Biochemist: The target is polyhydroxyalkanoic acid synthase from Burkholderiales.

Target sequence: MPDIALHRPHQLGLKRAREIAWKWAEDAEAKFGMECTVEEGDDEDVVHFTRSGVNGTLLVRSDAFELAAKLSFLLGAFQKTIEGEIEKNLDGLLAAEHKRAKAPAAAKKAARKKT

Starting minibinder: PSNEETAERVYREFEEAAERFKRLNYSPGSFLVYLLLLADEVPDLEVAFRALRRLFVEHKEFVADMERRRRQ

Backbone model:
């Protein structure tokens, strides 16, 4: 059983959800030194993320994200703190996507290039 | 390497992380999580604690700023 399990429904479709997952993975690599690898499928992608003390997956589906992670014993003592930051980051990307989807087409192009 | 040499190396890692997170305006919560990840790599908790204590002592204004932002 994972130490962290998160579910986030969305209505983005797989193509856009995949783009958001790439941003999530890039952020994880830049901020936390995660090593991320992606297995793209027809109906879902699997983002594997790992570093010392953390191993997990982000499942990318047309209608949801599913995150599961295992933590080392010491990090498990801070599970709520770690989970909270993961939730905040993922929710932030979804909120930014909601804002982007309502913006004019020119602004959408600029937003994609900045990621 | 001695505990002192290891603590110095770990401290420099924490300091570099603090500078990076400040420069890139990453959140206080993410900085705390990253410090936990780095500390978890250190086999001797006394060494990790020594490095953390040094960071908080030598960078008091930065820590105070991060605490203010965390409370917002």
């Amino acid at each position: 059983m994972p130490d962290i399990a998160l579910h986030r429904p969305h209505q983005l479709g797989l193509k856009r959800a995949r783009e958001i997952a790439w941003k999530w993975a890039e952020d994880a690599e830049a901020k936390f030194g995660m090593e991320c690898t992606v297995e793209e499928g027809d109906d879902e992608d699997v983002v594997h993320f790992t570093r010392s003390g953390v191993n997990g997956t982000l499942l990318v589906r047309s209608d949801a994200f599913e995150l599961a992670a295992k933590l080392s014993f010491l990090l498990g003592a801070f599970q709520k703190t770690i989970e909270g930051e993961i939730e905040k980051n993922l929710d932030g990307l979804l909120a930014a996507e909601h804002k982007r989807a309502k913006a004019p087409a020119a602004a959408k192009k600029a937003a994609r290039k900045k990621t | 390497p001695s505990n002192e040499e290891t603590a110095e190396r770990v401290y420099r890692e924490f300091e570099e992380a603090a500078e990076r997170f400040k420069r890139l305006n990453y959140s206080p919560g993410s900085f705390l999580v990253y410090l936990l990840l780095l500390a978890d790599e250190v086999p001797d908790l006394e060494v990790a604690f020594r490095a953390l204590r040094r960071l908080f002592v030598e960078h008091k204004e930065f820590v105070a700023d991060m605490e203010r932002r965390r409370r917002q």

Structural biologist: Every structure and outcome here is computed, the effects coming from comparisons of predicted interfaces rather than from measurements.

Biochemist: Tell me whether A48R, in the binder's helix 3, affects binding.

Structural biologist: It seems to: predicted binding improves. Alanine makes no consistent contact, whereas arginine reaches target L74, probably using the hydrocarbon stretch of its long side chain to cover the leucine. This variant becomes the parent.

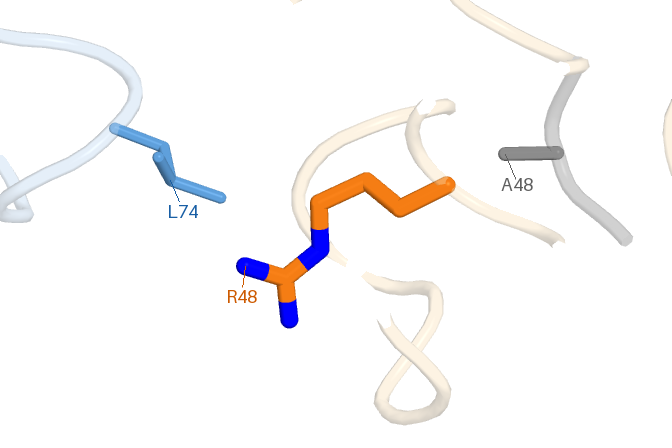
A48R beside target L74, with the old side chain gray, the new one orange and target residues blue. Only one of the repeated predictions is pictured each time, with dashes for its possible hydrogen bonds; some don't hold up in repeat predictions, and the text doesn't count them.

Biochemist: Would S30D, in helix 2, strengthen the binder's grip?

Structural biologist: No, the predicted grip is far weaker. The serine lies against target F32 and E85, hydrogen-bonding to E85 through its own backbone. With aspartate, the binder cannot be placed reliably, so the cause is uncertain. We keep the parent.

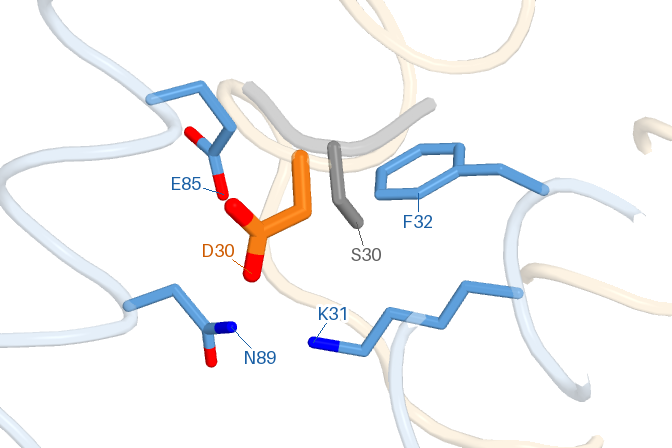
S30D overlaid on the parent's pose, with target K31, F32, E85 and N89.

Biochemist: Can you tell me whether L37Y, further along helix 2, damages the interface?

Structural biologist: Yes, predicted binding suffers badly. The leucine rests against target F32 and R51. Tyrosine is bulkier and more polar, but this variant yields no dependable arrangement to show what goes amiss. It is dropped.

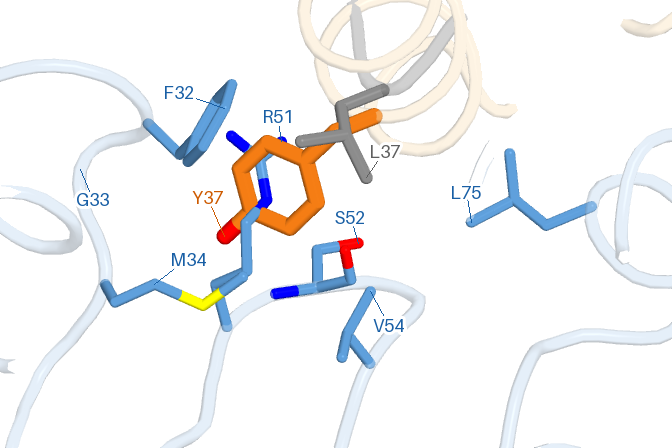
L37Y overlaid on the parent's pose, near target F32, M34, R51, V54 and L75.

Biochemist: Does Y34E, also in helix 2, affect binding?

Structural biologist: It seems to: modelled binding weakens sharply. The tyrosine sits against target F32, and with glutamate the docking becomes uncertain. I infer that a charged side chain is a poor replacement for one ring meeting another. Tyrosine stays.

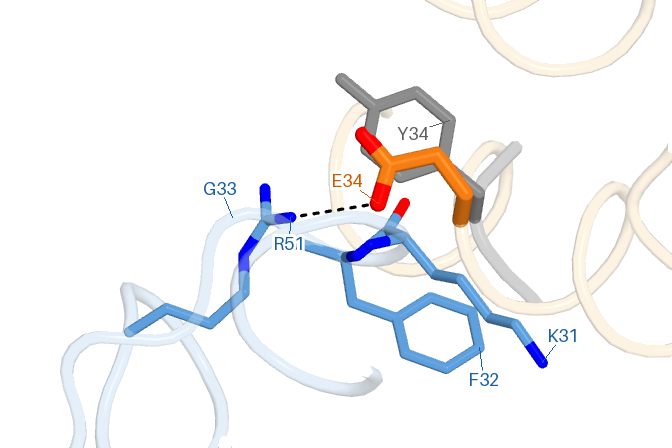
Y34E near target K31, F32, G33 and R51.

Biochemist: Would Y26D, in the loop before helix 2, tighten the grip?

Structural biologist: No, predicted binding stays roughly where it was. Both residues touch target K31. Aspartate adds a salt bridge to it, and binder S30 gains a hydrogen bond to target E85. Water competes for such polar partners, which may explain the lack of benefit. The parent stands.

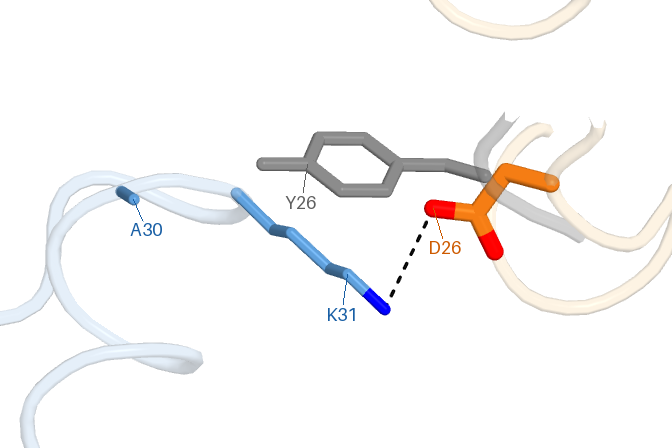
Y26D beside target A30 and K31.

Biochemist: Do L36A, L37I and D40N together, all in helix 2, damage the interface?

Structural biologist: Yes, predicted binding suffers greatly. Position 36 still touches target F78, though with a smaller side chain. Position 37 keeps target R51 but trades F32 for L75. Position 40 gives up its hydrogen bond to target S72 and its contact with L75, instead bonding to the S52 backbone and touching L74. No single substitution can be blamed, and none is kept.

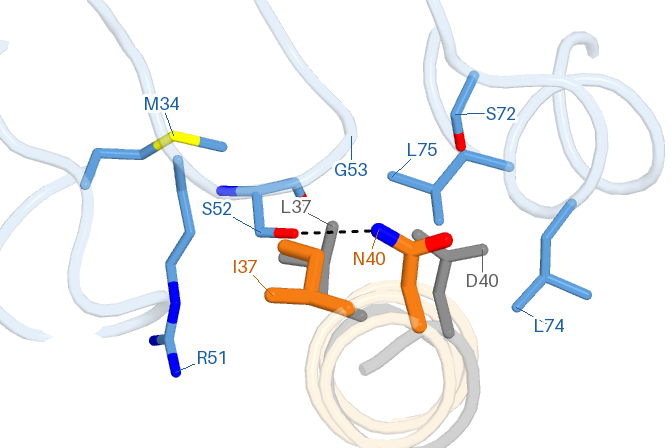
D40N and L37I among target M34, R51, S52, S72, L74 and L75.

Biochemist: Tell me whether combining G29H, Y34F and L37W in that helix affects binding.

Structural biologist: It seems to: predicted binding falls steeply. In the parent, binder G29 only grazes target E85, while binder Y34 and L37 both meet target F32. The variant has no trustworthy placement, so I can't separate added bulk from the lost hydroxyl. We discard it.

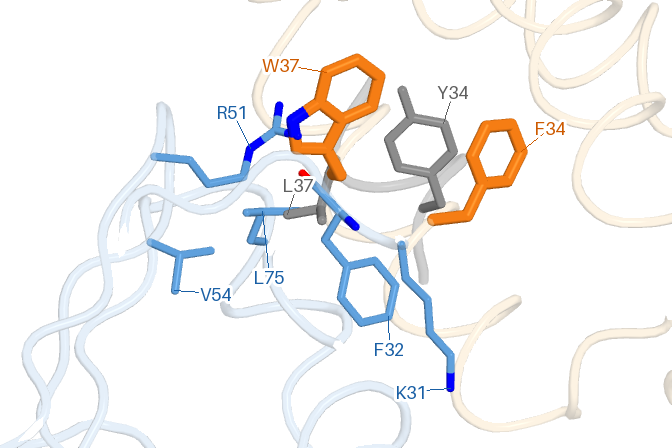
L37W and Y34F overlaid on the parent's pose, with target K31, F32, R51, V54 and L75.

Biochemist: Would Y34R strengthen the grip?

Structural biologist: No, the modelled grip is much weaker. Arginine still touches target F32 and adds a hydrogen bond to the K31 backbone, but it puts positive charge near target R51, which may repel it. Binder R20, S27 and R48 also lose contacts with target K31, E85 and L74, respectively. The parent is unchanged.

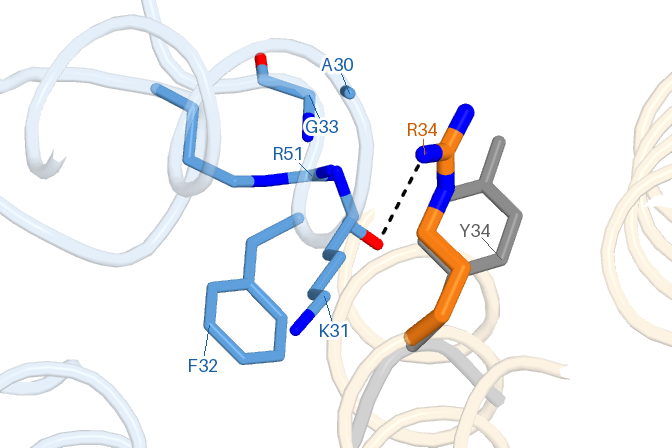
Y34R near target A30, K31, F32 and R51.

Biochemist: Can you tell me whether F21V, in helix 1, harms the interface?

Structural biologist: Yes, predicted binding suffers severely. The phenylalanine lies against target K31, and with valine no convincing complex forms in the prediction. Valine may be too short to reach the lysine, and it is also less comfortable in a helix. Phenylalanine stays.

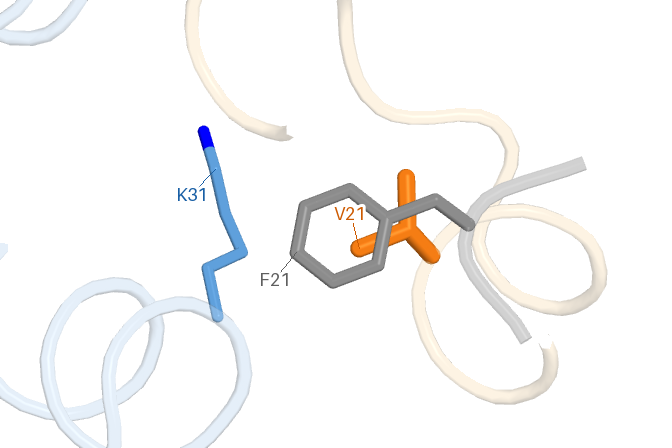
F21V beside target K31.

Biochemist: Does Y34I affect binding?

Structural biologist: It seems to: predicted binding is far weaker. Tyrosine's contact with target F32 gives way to an unresolved placement. Since isoleucine fares poorly like glutamate and arginine, hydrophobicity alone seems insufficient, and the ring's shape may matter. We pass over it.

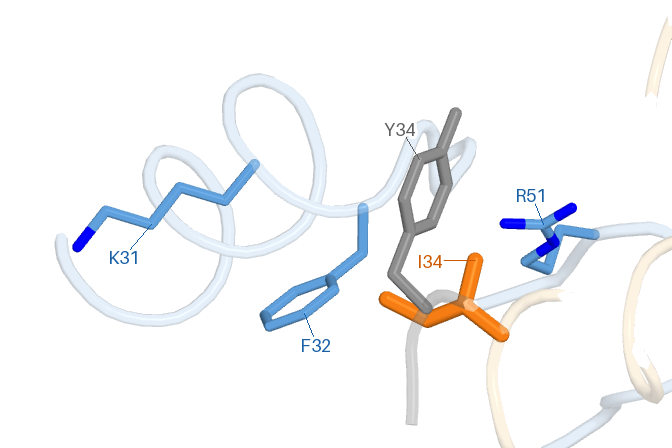
Y34I near target K31, F32 and R51.

Biochemist: Would F21N, V33A and Y34L together strengthen the grip?

Structural biologist: No, they greatly weaken the predicted grip. Binder F21 and Y34 normally meet target K31 and F32, while V33, in helix 2, nestles among target F32, I82 and E85. All these side chains shrink, and the binder's position becomes doubtful. Lost packing is plausible, but I can't apportion it. The parent stays.

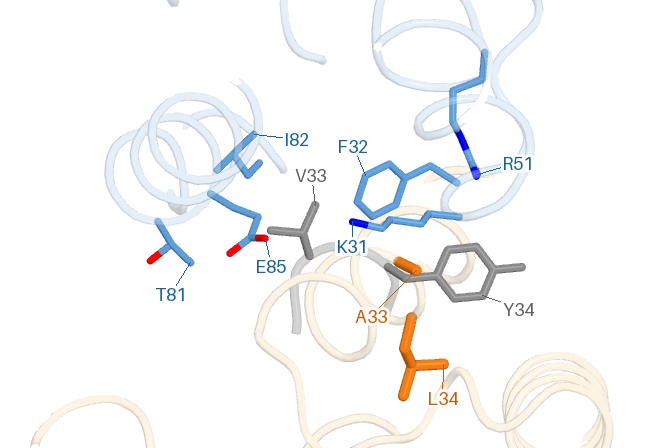
V33A and Y34L overlaid on the parent's pose, with target K31, F32, I82 and E85.

Biochemist: Does H59Y, in helix 3, damage the interface?

Structural biologist: No, it is predicted to benefit binding. Neither histidine nor tyrosine touches the target consistently, so the contacts don't explain the gain. This variant becomes the parent.

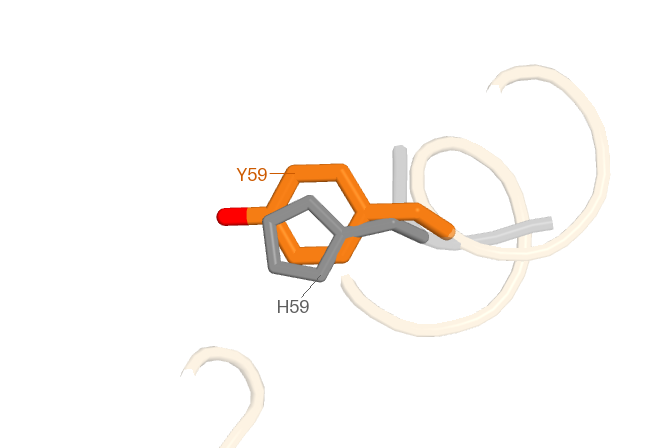
H59Y, with no target residue close enough to be drawn.

Biochemist: Tell me whether D40Y affects binding.

Structural biologist: It seems to: computed binding drops a long way. Aspartate hydrogen-bonds to target S72 and touches L74 and L75. Tyrosine keeps these and adds target S52 and G53. However, binder R20 and S27 lose hydrogen bonds to target K31 and E85, and binder S30 leaves target F32. The ring may push the binder out of register. We keep aspartate.

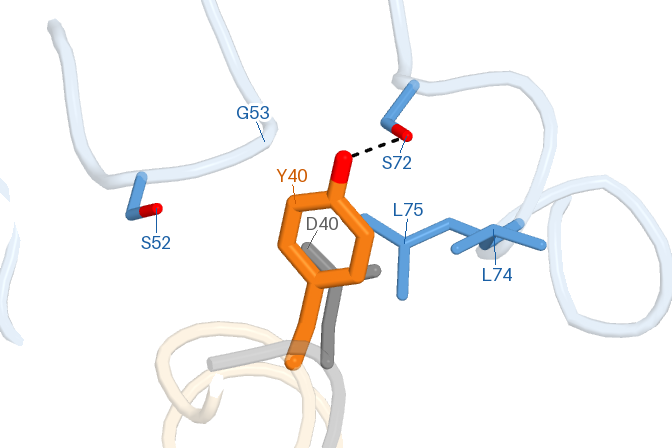
D40Y among target S52, G53, S72, L74 and L75.

Biochemist: Would D40E strengthen the grip?

Structural biologist: No, predicted binding is about the same. Glutamate preserves the hydrogen bond to target S72 while swapping contact with L74 and L75 for S52 and G53. Binder R48 also leaves target L74. The site seems to tolerate either acid, and the parent stands.

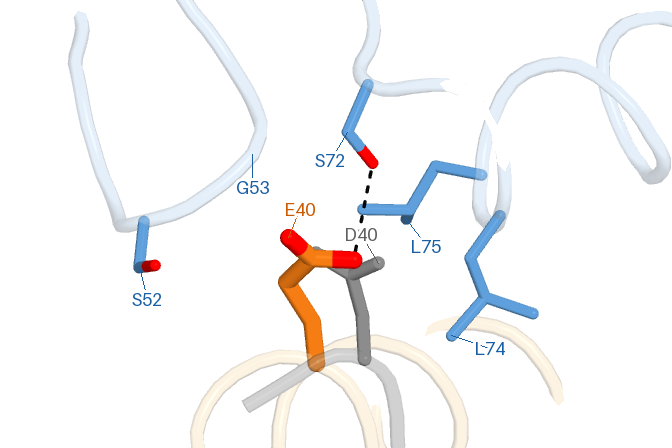
D40E among target S52, G53, S72, L74 and L75.

Biochemist: Can you tell me whether L52F, in helix 3, damages the interface?

Structural biologist: Yes, predicted binding suffers. Leucine touches target L74, whereas phenylalanine finds no lasting contact, and binder D40 loses that same target residue. The rigid ring presumably fits this spot less well. Leucine stays.

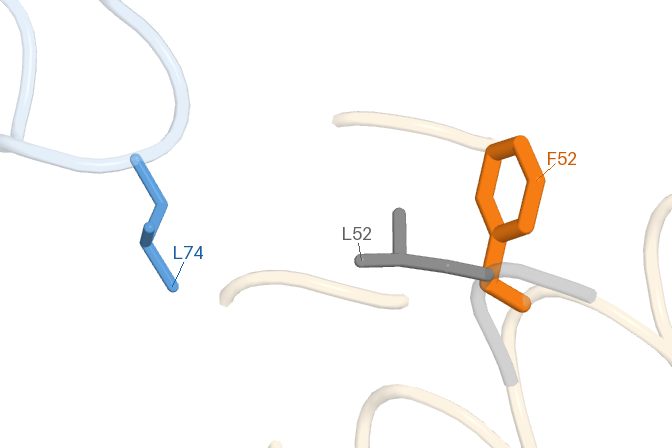
L52F near target L74.

Biochemist: Does combining S30D and L37Y with E58M, in helix 3, affect binding?

Structural biologist: It seems to: predicted binding improves. Binder D30 keeps contact with target F32, forms a salt bridge with K31 and hydrogen-bonds to N89, although it loses the backbone bond to E85 and sits near that like charge. Binder Y37 retains leucine's contacts with target F32, R51 and L75 and extends to M34 and V54. Position 58 has no regular target contact before or after, and binder L52 leaves target L74.

S30D and L37Y each fared very poorly alone, in a parent without H59Y. Their effects apparently depend on context, and no one substitution earns the credit. The whole set goes into the new parent.

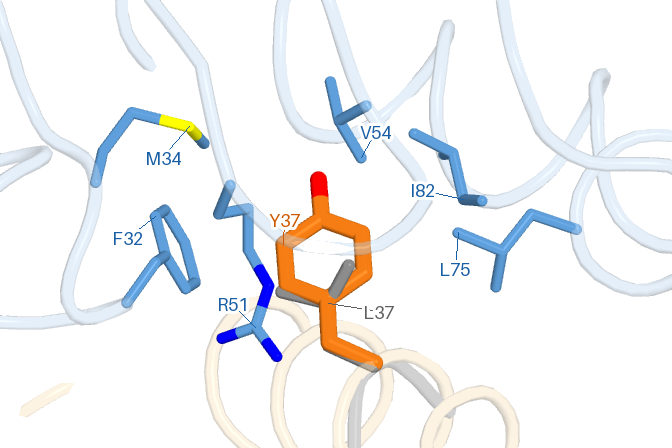
L37Y among target F32, M34, R51, V54, L75 and I82.

Biochemist: Would Y37F, L38H and E41I, all in helix 2, strengthen the grip?

Structural biologist: No, the predicted grip weakens greatly. Binder F37 keeps tyrosine's contacts, adding target I82 and a backbone hydrogen bond to R51, while position 38 only skims the target either way. But E41I removes the salt bridge to target R51, and binder R20 loses its hydrogen bonds to the backbone of target A30 and K31. Those losses could outweigh the gains, though no substitution is isolated. We keep the parent.

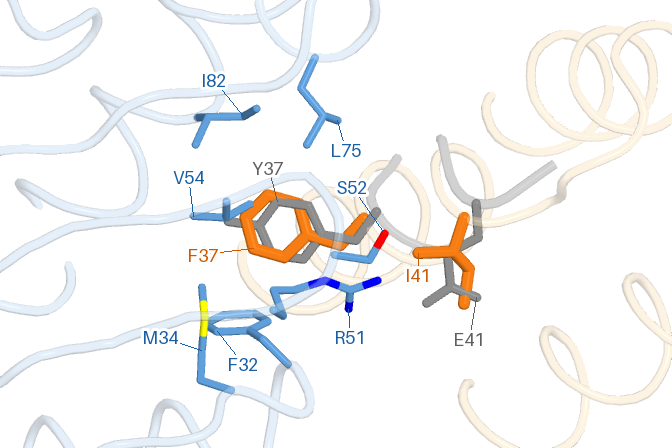
Y37F and E41I near target F32, M34, R51, S52, L75 and I82.

Biochemist: Does F56M, in helix 3, damage the interface?

Structural biologist: No, binding is predicted to hold. Phenylalanine touches target F78 and methionine makes no persistent contact, so that ring pairing appears dispensable. With no gain, the parent stays.

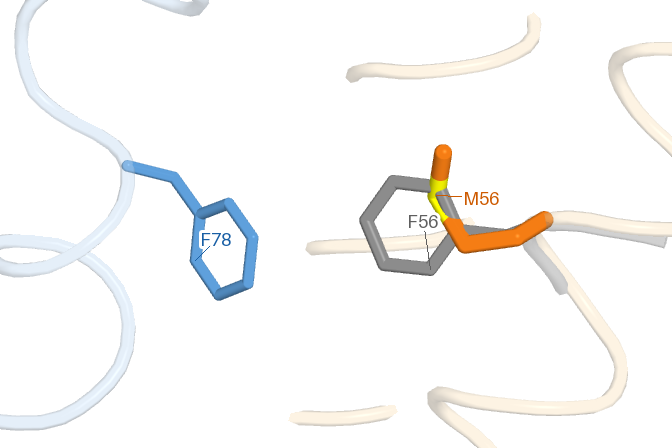
F56M near target F78.

Biochemist: Tell me whether F21V, R48E and L52I together affect binding.

Structural biologist: They seem to: predicted binding weakens drastically. In the parent, these positions meet target K31, L74 and F78, respectively, but the variant cannot be docked with any assurance. F21V was very damaging alone, so this says little about the other substitutions. None is kept.

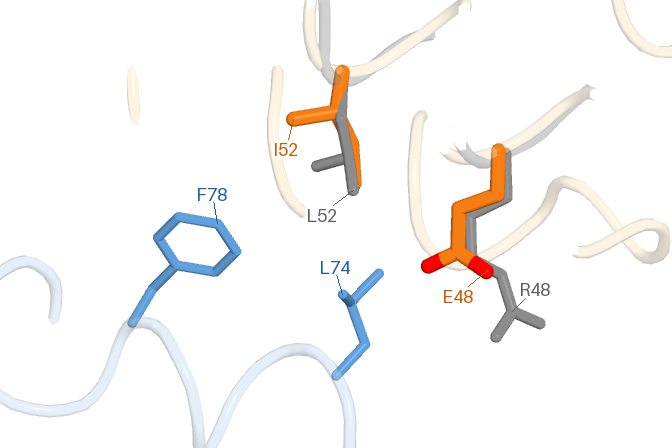
L52I and R48E overlaid on the parent's pose, with target L74 and F78.

Biochemist: Which design is best overall?

Structural biologist: The current parent, carrying S30D, L37Y, A48R, E58M and H59Y. It is predicted to bind far better than the starting design, with a confidently modelled interface.

Its sequence: PSNEETAERVYREFEEAAERFKRLNYSPGDFLVYLLYLADEVPDLEVRFRALRRLFVMYKEFVADMERRRRQ

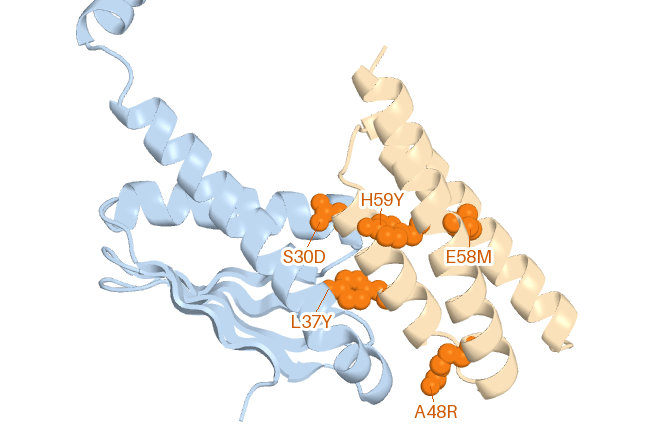
The final complex, with the target pale blue, the binder pale orange and side chains that differ from the start as orange spheres.

Biochemist: What does this target want from a binder?

Structural biologist: The predictions favor nonpolar packing around target F32, L74, L75 and F78, with polar contacts alongside. On the binder, that means aromatic F21 and Y34 against target K31 and F32, with V33 beside them, and leucines at 36 and 52 against target F78. A long arginine at 48 reaches target L74.

For polar contacts, the favored design has R20 bonding to the backbone of target A30 and K31, an acid at 40 for target S72, and E41 for target R51. Binder D30 and Y37 are favored only in combination, alongside M58 and Y59. Tyrosine at 59 helps for reasons the contacts don't reveal, while positions 26 and 56 tolerate the substitutions tried.

The predictions argue against shrinking F21 to valine, putting charged or aliphatic residues at 34, or placing rings at 40 or 52. They also suggest that extra local contacts are a poor trade when the binder loses its hold elsewhere.